Researcher: The target is a DUF3558 domain-containing protein from Mycobacteroides franklinii: MENNTCGCLAQARYGVTVAASNYTLDMDKKTYPDSSEFTINGRPARSFYLFQGNADTCAIDIAAPFGTYGVKVDSASGKFGDFPDCLTAARAHLDAFLPYFPA

The starting binder is a nanobody, numbered sequentially rather than by an antibody scheme: EVQLVESGGGLVQPGGSLRLSCAASGVTGIIEAMGWFRQAPGKGREFVATHLPSSFGGRTNYADSVKGRFTISRDNAGNSVYLQMNSLRAEDTAVYYCLFELDDPLAPFRVLPYWGQGTQVTVSS

This is the structural model for those sequences.
């Protein structure tokens, strides 16, 4: 599992946070009107950046019966391991957690 | 109630320097981000610089147009953010706004934005 390249330190410097919340995708849209909507396996989802002028902290929320499940990625270095940007990393981590998020 | 007051704007010749200050009062939560934005007449508000003090060792980001000329900094004791502007150019003329983004304890992945009223910077040409 351990990777011996310099990428290991860059990956260790970005965080992944998972949340279950009663906050809905409509509330995300109101908070972040420029956010993007899409679907993952037929489930509504929304992606956004948390801070204005910053591409290194981002989130994807996916619809749940009570609100949303979501993943947040943040990076102090602006690097996301082998991923080219914040939302690509967030999508990969969301996909890995998705089997544990019942519809 | 959070209130932000900018100061330090003015008229300066090209190549000159100014230091902007933004003092926050009424802050009762965690400040997640501090920043400076600017707006020239007839244009949209443009990102200048940000500082994220509470995570990952306090990172900064700059717009490409100001890198190497502008420096964002803060006073930890006073909830103030500063923008040192060197080698000013005519295209830097704008109203400069500070922004604080506070943690929203009621909503994961969300922040509460607070803006100052702006301070005018004019670089005469």
């Amino acid at each position: 599992m351990e990777n011996n390249t310099c990428g290991c330190l860059a990956q260790a410097r970005y965080g992944v946070t998972v949340a279950a919340s009663n906050y809905t995708l409509d509330m995300d849209k109101k908070t972040y009107p420029d956010s993007s909507e899409f679907t993952i396996n037929g489930r509504p989802a929304r992606s956004f950046y948390l801070f204005q002028g910053n591409a290194d902290t981002c989130a994807i929320d996916i619809a749940a019966p009570f609100g949303t499940y979501g993943v947040k990625v943040d990076s102090a270095s602006g690097k996301f391991g082998d991923f080219p940007d914040c939302l690509t990393a967030a999508r990969a981590h969301l996909d890995a957690f998705l089997p544990y998020f019942p519809a | 109630e959070v209130q932000l007051v900018e100061s330090g704007g003015g008229l300066v010749q090209p190549g000159g320097s100014l230091r902007l200050s933004c003092a926050a009062s009424g802050v009762t939560g965690i400040i997640e981000a501090m920043g400076w934005f600017r707006q020239a007449p007839g244009k949209g508000r443009e990102f200048v610089a940000t500082h994220l003090p509470s995570s990952f060792g306090g990172r900064t980001n700059y717009a490409d147009s100001v890198k190497g000329r502008f420096t964002i900094s803060r006073d930890n004791a006073g909830n103030s953010v500063y923008l040192q502007m060197n080698s000013l150019r005519a295209e830097d003329t704008a109203v400069y706004y500070c922004l604080f983004e506070l943690d929203d304890p009621l909503a994961p992945f969300r922040v509460l934005p607070y803006w100052g009223q702006g301070t005018q910077v004019t670089v005469s040409s």

Where does it sit?

Modeller: Structures and binding outcomes here are all predictions, so experiments might show something different. The binder's CDR3 lays Phe109 across the target's strands around Ala19, Ala59 and Gly70, while binder Arg110 pairs with target Asp28 and Asp61. All three CDRs meet Phe51 in a target loop, and the framework touches that loop's Gln52 and Gly53.

Researcher: The first round mutates the binder with p.Phe56Leu and p.Phe109Val. Phe56, in CDR2, rests on target Asp74 and Ala76, and Phe109 covers the strands. Is binding better or worse?

Modeller: Far worse, by prediction, with no reliable pose to read contacts from. Short, branched valine may cover the strands poorly, but this round cannot separate the mutations. The starting design remains the baseline.

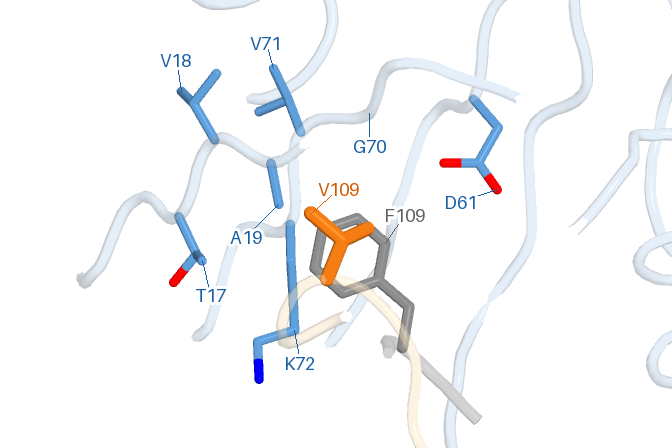
Binder p.Phe109Val near target Ala19, Gly70 and Lys72, with the old side chain gray, the new one orange and target residues blue. In every panel, a dashed line is a polar contact in that particular model; some don't hold up in repeat predictions, and the text doesn't count them.

Researcher: Binder Leu52 in CDR2 and Val111 in CDR3 both touch target Phe51. What would you expect from p.Leu52His with p.Val111His?

Modeller: Expect weaker binding. No dependable pose emerges. Polar histidines may be poorer partners for the phenyl ring, though either mutation could be responsible.

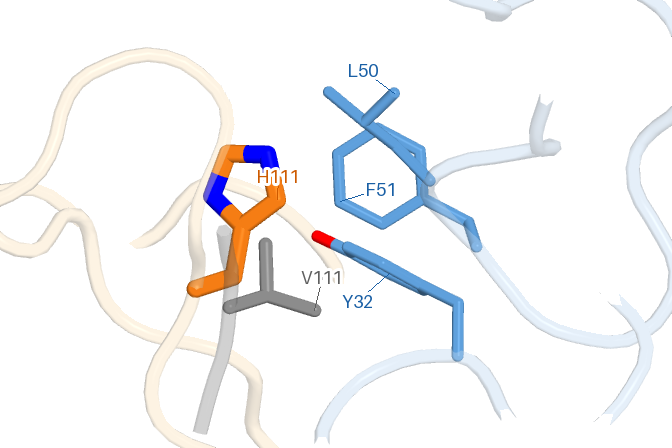
Binder p.Val111His beside target Tyr32, Leu50 and Phe51.

Researcher: How do p.Arg110Phe and p.Val111Phe affect the bound state? Binder Arg110 leans on target Tyr23 besides forming its salt bridges, and Val111 meets target Phe51.

Modeller: The modelled bound state is greatly destabilised, and the binder's placement becomes uncertain. Phenylalanine cannot pair with the target's aspartates, a plausible cost, and extra bulk at 111 may contribute.

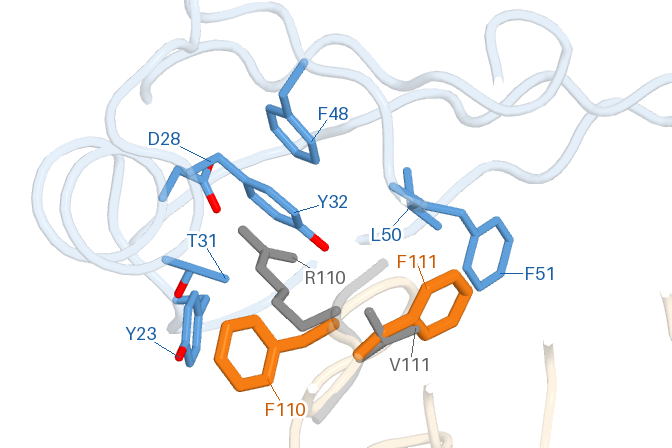
Binder p.Arg110Phe and p.Val111Phe, laid onto the earlier pose near target Tyr23, Asp28 and Phe51.

Researcher: Does combining p.Phe109Arg and p.Val111Tyr improve affinity? The old residues contact the target's strands and Phe51, respectively.

Modeller: No, predicted affinity drops steeply, without a trustworthy pose. A charge on that largely nonpolar patch, near target Lys72, may be unfavorable, or tyrosine may crowd position 111.

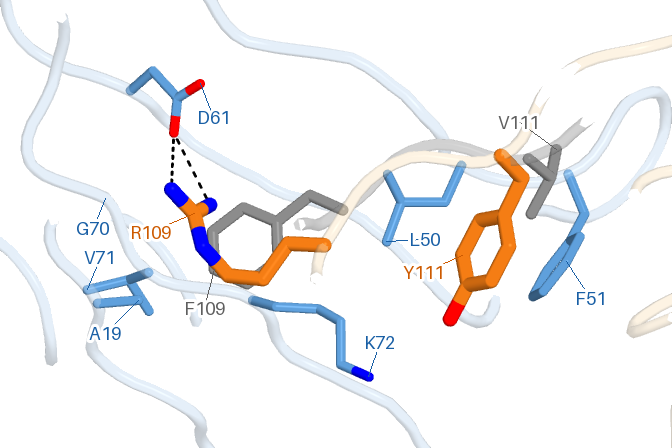
Binder p.Phe109Arg and p.Val111Tyr with target Ala19, Phe51, Asp61 and Lys72.

Researcher: Would I regret ordering p.Phe56Ser, which removes the ring lying against target Asp74 and Ala76?

Modeller: Not really; predicted binding is about unchanged. Serine makes no lasting target contact, while binder Phe109 picks up target Val18. The ring at 56 seems dispensable, but the baseline stays.

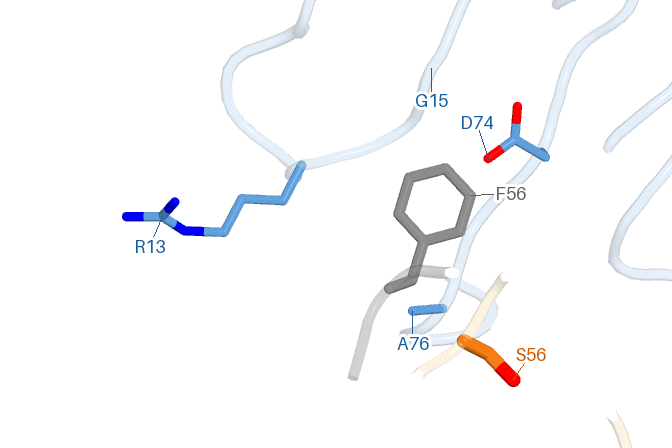
Binder p.Phe56Ser near target Asp74 and Ala76.

Researcher: Is binding better or worse with p.Phe56Leu and p.Phe109Met, replacing the rings on target Asp74 and Ala76 and on the strands?

Modeller: Neither; it is computed to be similar, so the baseline holds. Binder Leu56 retains both contacts and adds target Phe51 and Ser75. Met109 covers a smaller target patch, comprising Ala19, Gly70, Val71 and Lys72. The first round also carries Leu56, so methionine does much better than valine here, probably through its reach and flexibility.

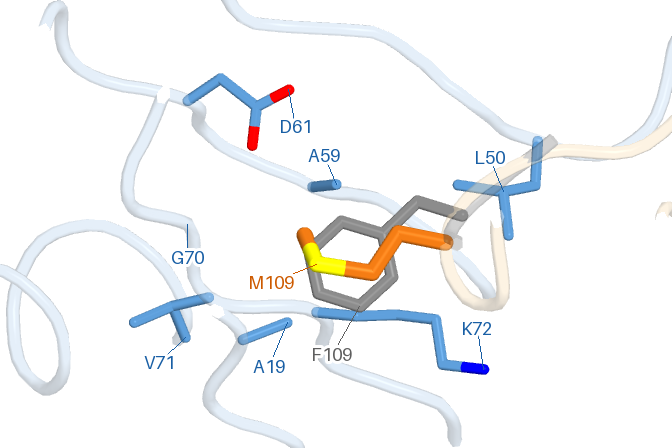
Binder p.Phe109Met among target Ala19, Gly70, Val71 and Lys72.

Researcher: What should I expect from p.Phe109Gly plus p.Arg110Lys, at the strand contact and the bridges to target Asp28 and Asp61?

Modeller: Expect much weaker binding, with no well-defined pose. Lysine keeps the charge whereas glycine removes an entire side chain, so I suspect position 109, though this pair alone cannot establish that.

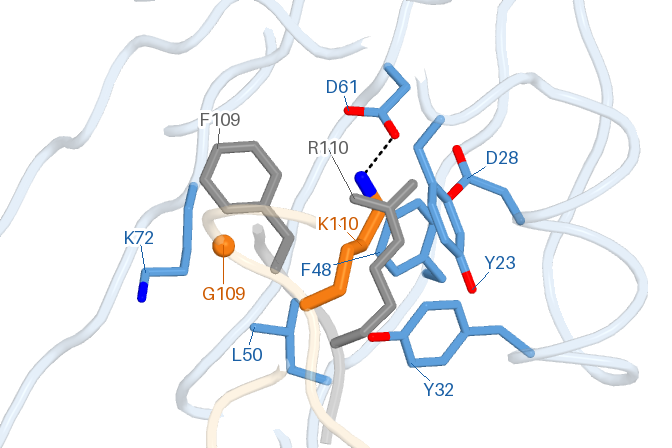
Binder p.Phe109Gly and p.Arg110Lys with target Asp28, Phe48, Asp61 and Lys72.

Researcher: Binder Leu52 touches target Phe51, and CDR3's Pro108 rests on target Ser21. What do p.Leu52Ser and p.Pro108Asn do to the bound state?

Modeller: It is destabilised in the prediction, and the new contacts cannot be trusted. Serine offers less nonpolar surface, and losing proline may loosen the loop. Either could matter.

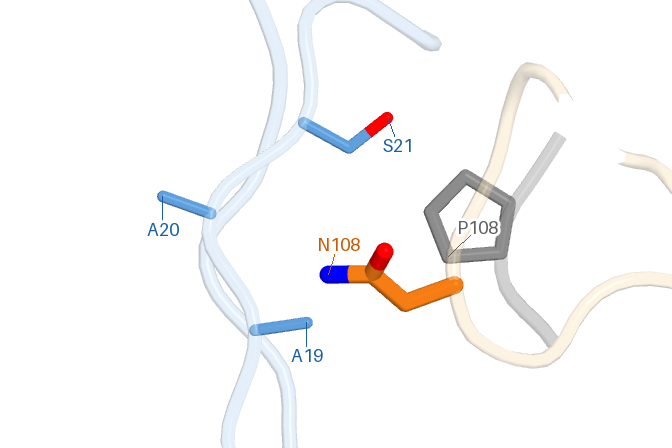
Binder p.Pro108Asn beside target Ala19, Ala20 and Ser21.

Researcher: Tell me whether p.Leu52Arg with p.Phe109Tyr improves affinity. Again, the old residues meet target Phe51 and the strands.

Modeller: Yes, predicted affinity improves, and both mutations enter the baseline. Binder Arg52 still touches target Phe51, and adds a hydrogen bond to target Thr57 and a salt bridge to target Asp74. Tyr109 stays on the strands and hydrogen-bonds to target Asp61, although its backbone bond to target Tyr32 goes. Each seems to keep nonpolar packing while reaching a polar partner, so neither gets sole credit.

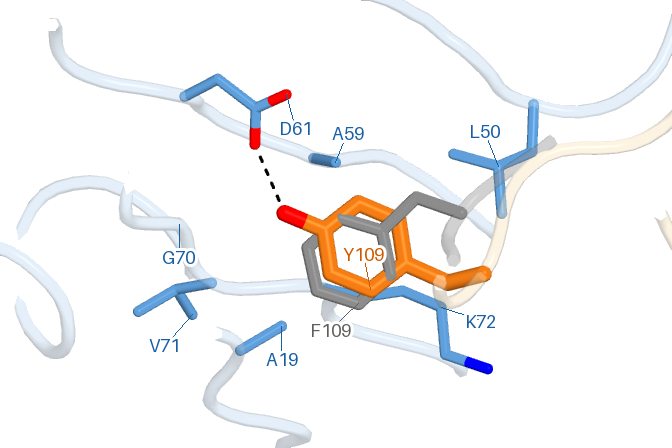
Binder p.Phe109Tyr among target Ala19, Leu50, Asp61 and Lys72.

Researcher: Would I regret p.Arg52Tyr, given arginine's contacts with target Phe51, Thr57 and Asp74?

Modeller: Not really; modelled binding is much the same. Tyrosine keeps target Phe51 and hydrogen-bonds to target Asn54, suggesting that the salt bridge is replaceable. The baseline keeps arginine.

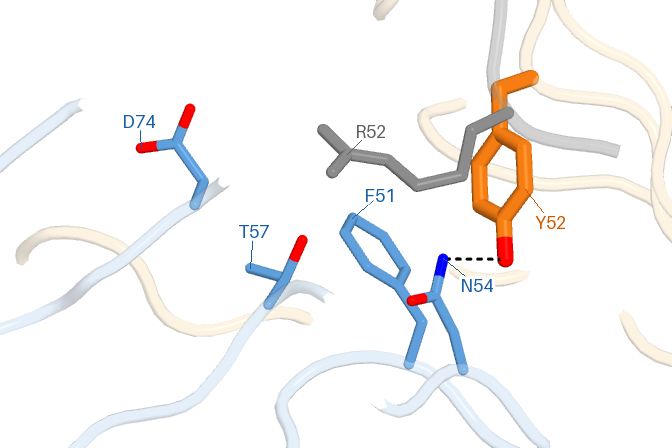
Binder p.Arg52Tyr with target Phe51, Asn54, Thr57 and Asp74.

Researcher: Binder Arg110 now contacts the target through packing with Tyr23 and Tyr32, bridges to Asp28 and Asp61, and a hydrogen bond to Thr68. Is p.Arg110Lys alone better or worse?

Modeller: Far better in the prediction, and it joins the baseline. Lysine keeps both bridges and both tyrosines, loses target Thr68 and gains target Phe48. Binder Arg59 also loses its bridge to target Asp56. Lysine's smaller charged tip may fit this aromatic, acidic pocket more easily. That points to Gly109 in the earlier pairing, although the background differs.

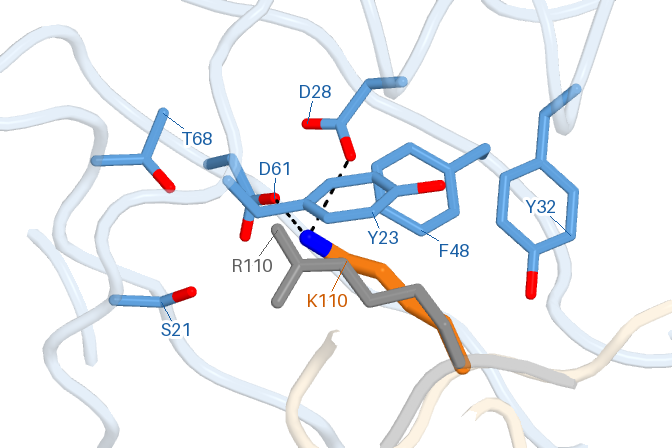
Binder p.Arg110Lys among target Tyr23, Asp28, Tyr32, Phe48 and Asp61.

Researcher: What would you expect from p.Tyr109Leu? The tyrosine lies against the target's Ala19, Leu50, Ala59 and Lys72 and bonds to its Asp61.

Modeller: Expect far weaker binding. Leucine still reaches the strands, including target Ala19 and Lys72, but loses target Leu50, Ala59 and the Asp61 bond. Nonpolar bulk alone apparently cannot replace tyrosine's reach and hydroxyl.

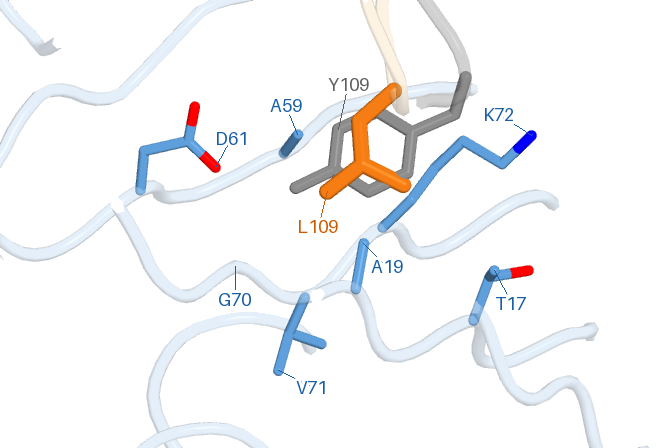
Binder p.Tyr109Leu near target Ala19, Ala59, Asp61 and Lys72.

Researcher: Binder Gly58, in CDR2, has no consistent target contact. How would you characterise the bound state with p.Gly58Pro?

Modeller: Essentially unaltered, as modelled. Proline makes no consistent contact either, though neighbouring Arg59 gains a hydrogen bond to the backbone of target Ser75. The loop seems to tolerate the constraint, but the mutation is not carried forward.

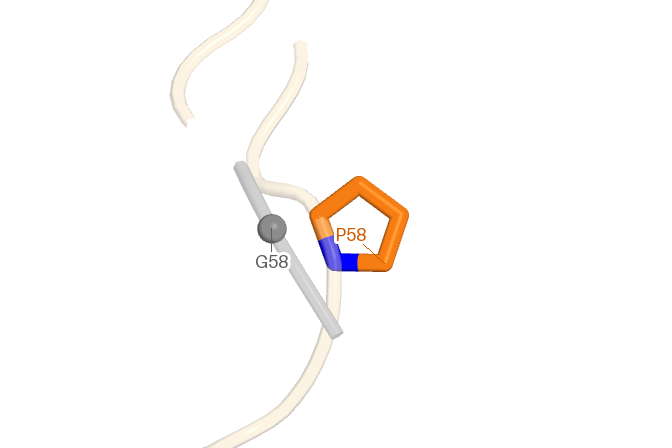
Binder p.Gly58Pro, with no target residue close enough to draw.

Researcher: Does p.Ala107Gly improve affinity? This CDR3 alanine rests against Tyr23 in a target loop.

Modeller: Yes, predicted affinity rises, making this the baseline. Glycine only grazes target Tyr23, but binder Leu106 now settles against that ring. Removing the methyl group, or freeing the backbone, may let the larger neighbour approach.

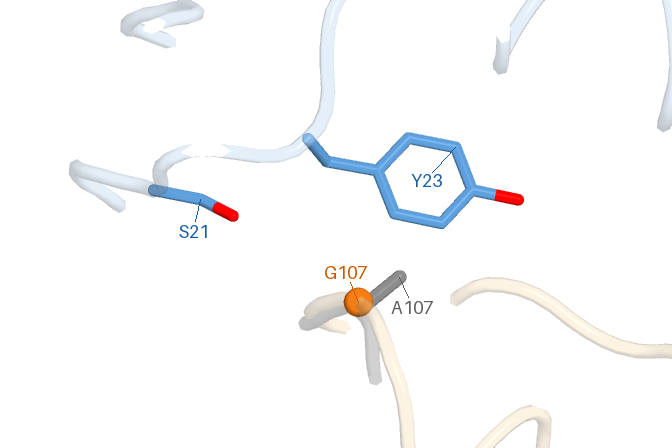
Binder p.Ala107Gly beside target Ser21 and Tyr23.

Researcher: Would I regret ordering p.Gly107Lys, where glycine just brushes target Tyr23?

Modeller: Probably; predicted binding gets far worse. Lysine touches target Tyr23, but binder Leu106 loses its packing there and binder Asp104 loses its hydrogen bond to the same residue. The long side chain seems to displace more useful contacts.

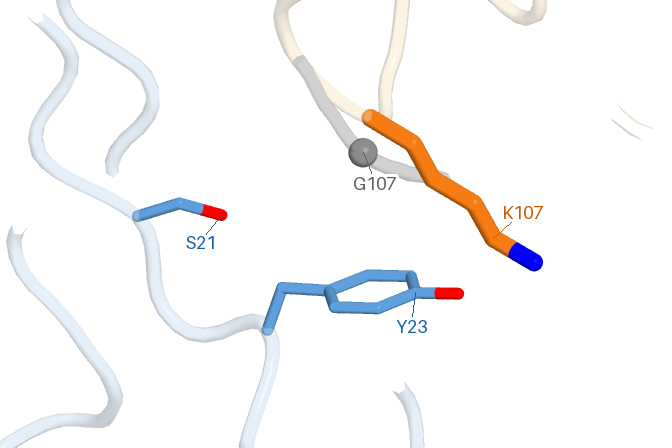
Binder p.Gly107Lys beside target Ser21 and Tyr23.

Researcher: Binder Leu112, in CDR3, makes only glancing contact with Thr31 in a target helix. Is binding better or worse with p.Leu112Gly?

Modeller: Far worse, by prediction, with no reliable pose, so leucine stays. Its slight target contact does not explain this. It may instead support the shape of CDR3.

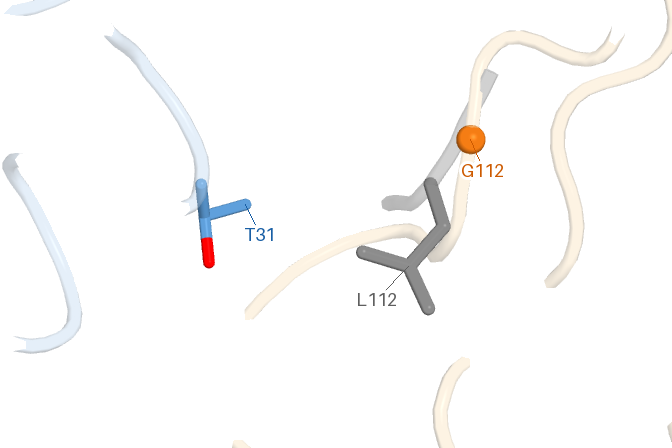
Binder p.Leu112Gly, laid onto the earlier pose near target Thr31.

Researcher: Which design comes out best overall?

Modeller: The one carrying p.Leu52Arg, p.Ala107Gly, p.Phe109Tyr and p.Arg110Lys. Its interface is confidently modelled, and it is predicted to bind far better than the start: EVQLVESGGGLVQPGGSLRLSCAASGVTGIIEAMGWFRQAPGKGREFVATHRPSSFGGRTNYADSVKGRFTISRDNAGNSVYLQMNSLRAEDTAVYYCLFELDDPLGPYKVLPYWGQGTQVTVSS

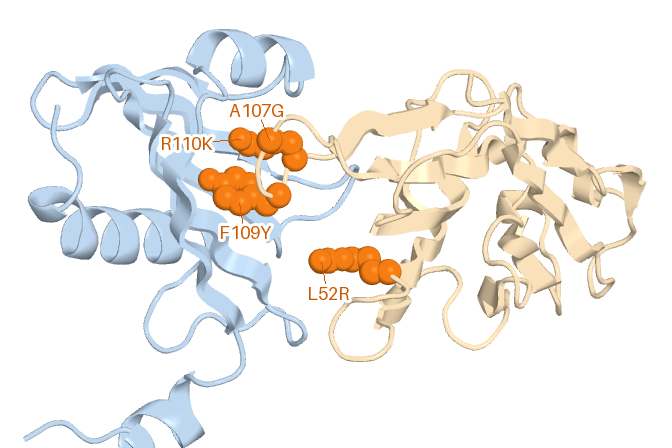
The final complex, with the target pale blue, the binder pale orange and side chains that differ from the start as orange spheres.

Researcher: What does this target want from a binder?

Modeller: The predictions favor side chains that combine packing with a well-placed polar group. At binder 109, that means tyrosine covering the strands and bonding to target Asp61. At 110, it means lysine among the target's aromatic rings, pairing with its Asp28 and Asp61. At 52, arginine or tyrosine can touch target Phe51 while reaching a polar neighbour. Glycine is favored at 107, apparently leaving target Tyr23 accessible to binder Asp104 and Leu106. Binder positions 56 and 58 look more tolerant.

They disfavor valine or leucine at binder 109, lysine at 107 and glycine at 112. Glycine or arginine at 109, losing the charge at 110, enlarging Val111, replacing Pro108, and histidine or serine at 52 also warrant caution, though that evidence comes only from paired mutations.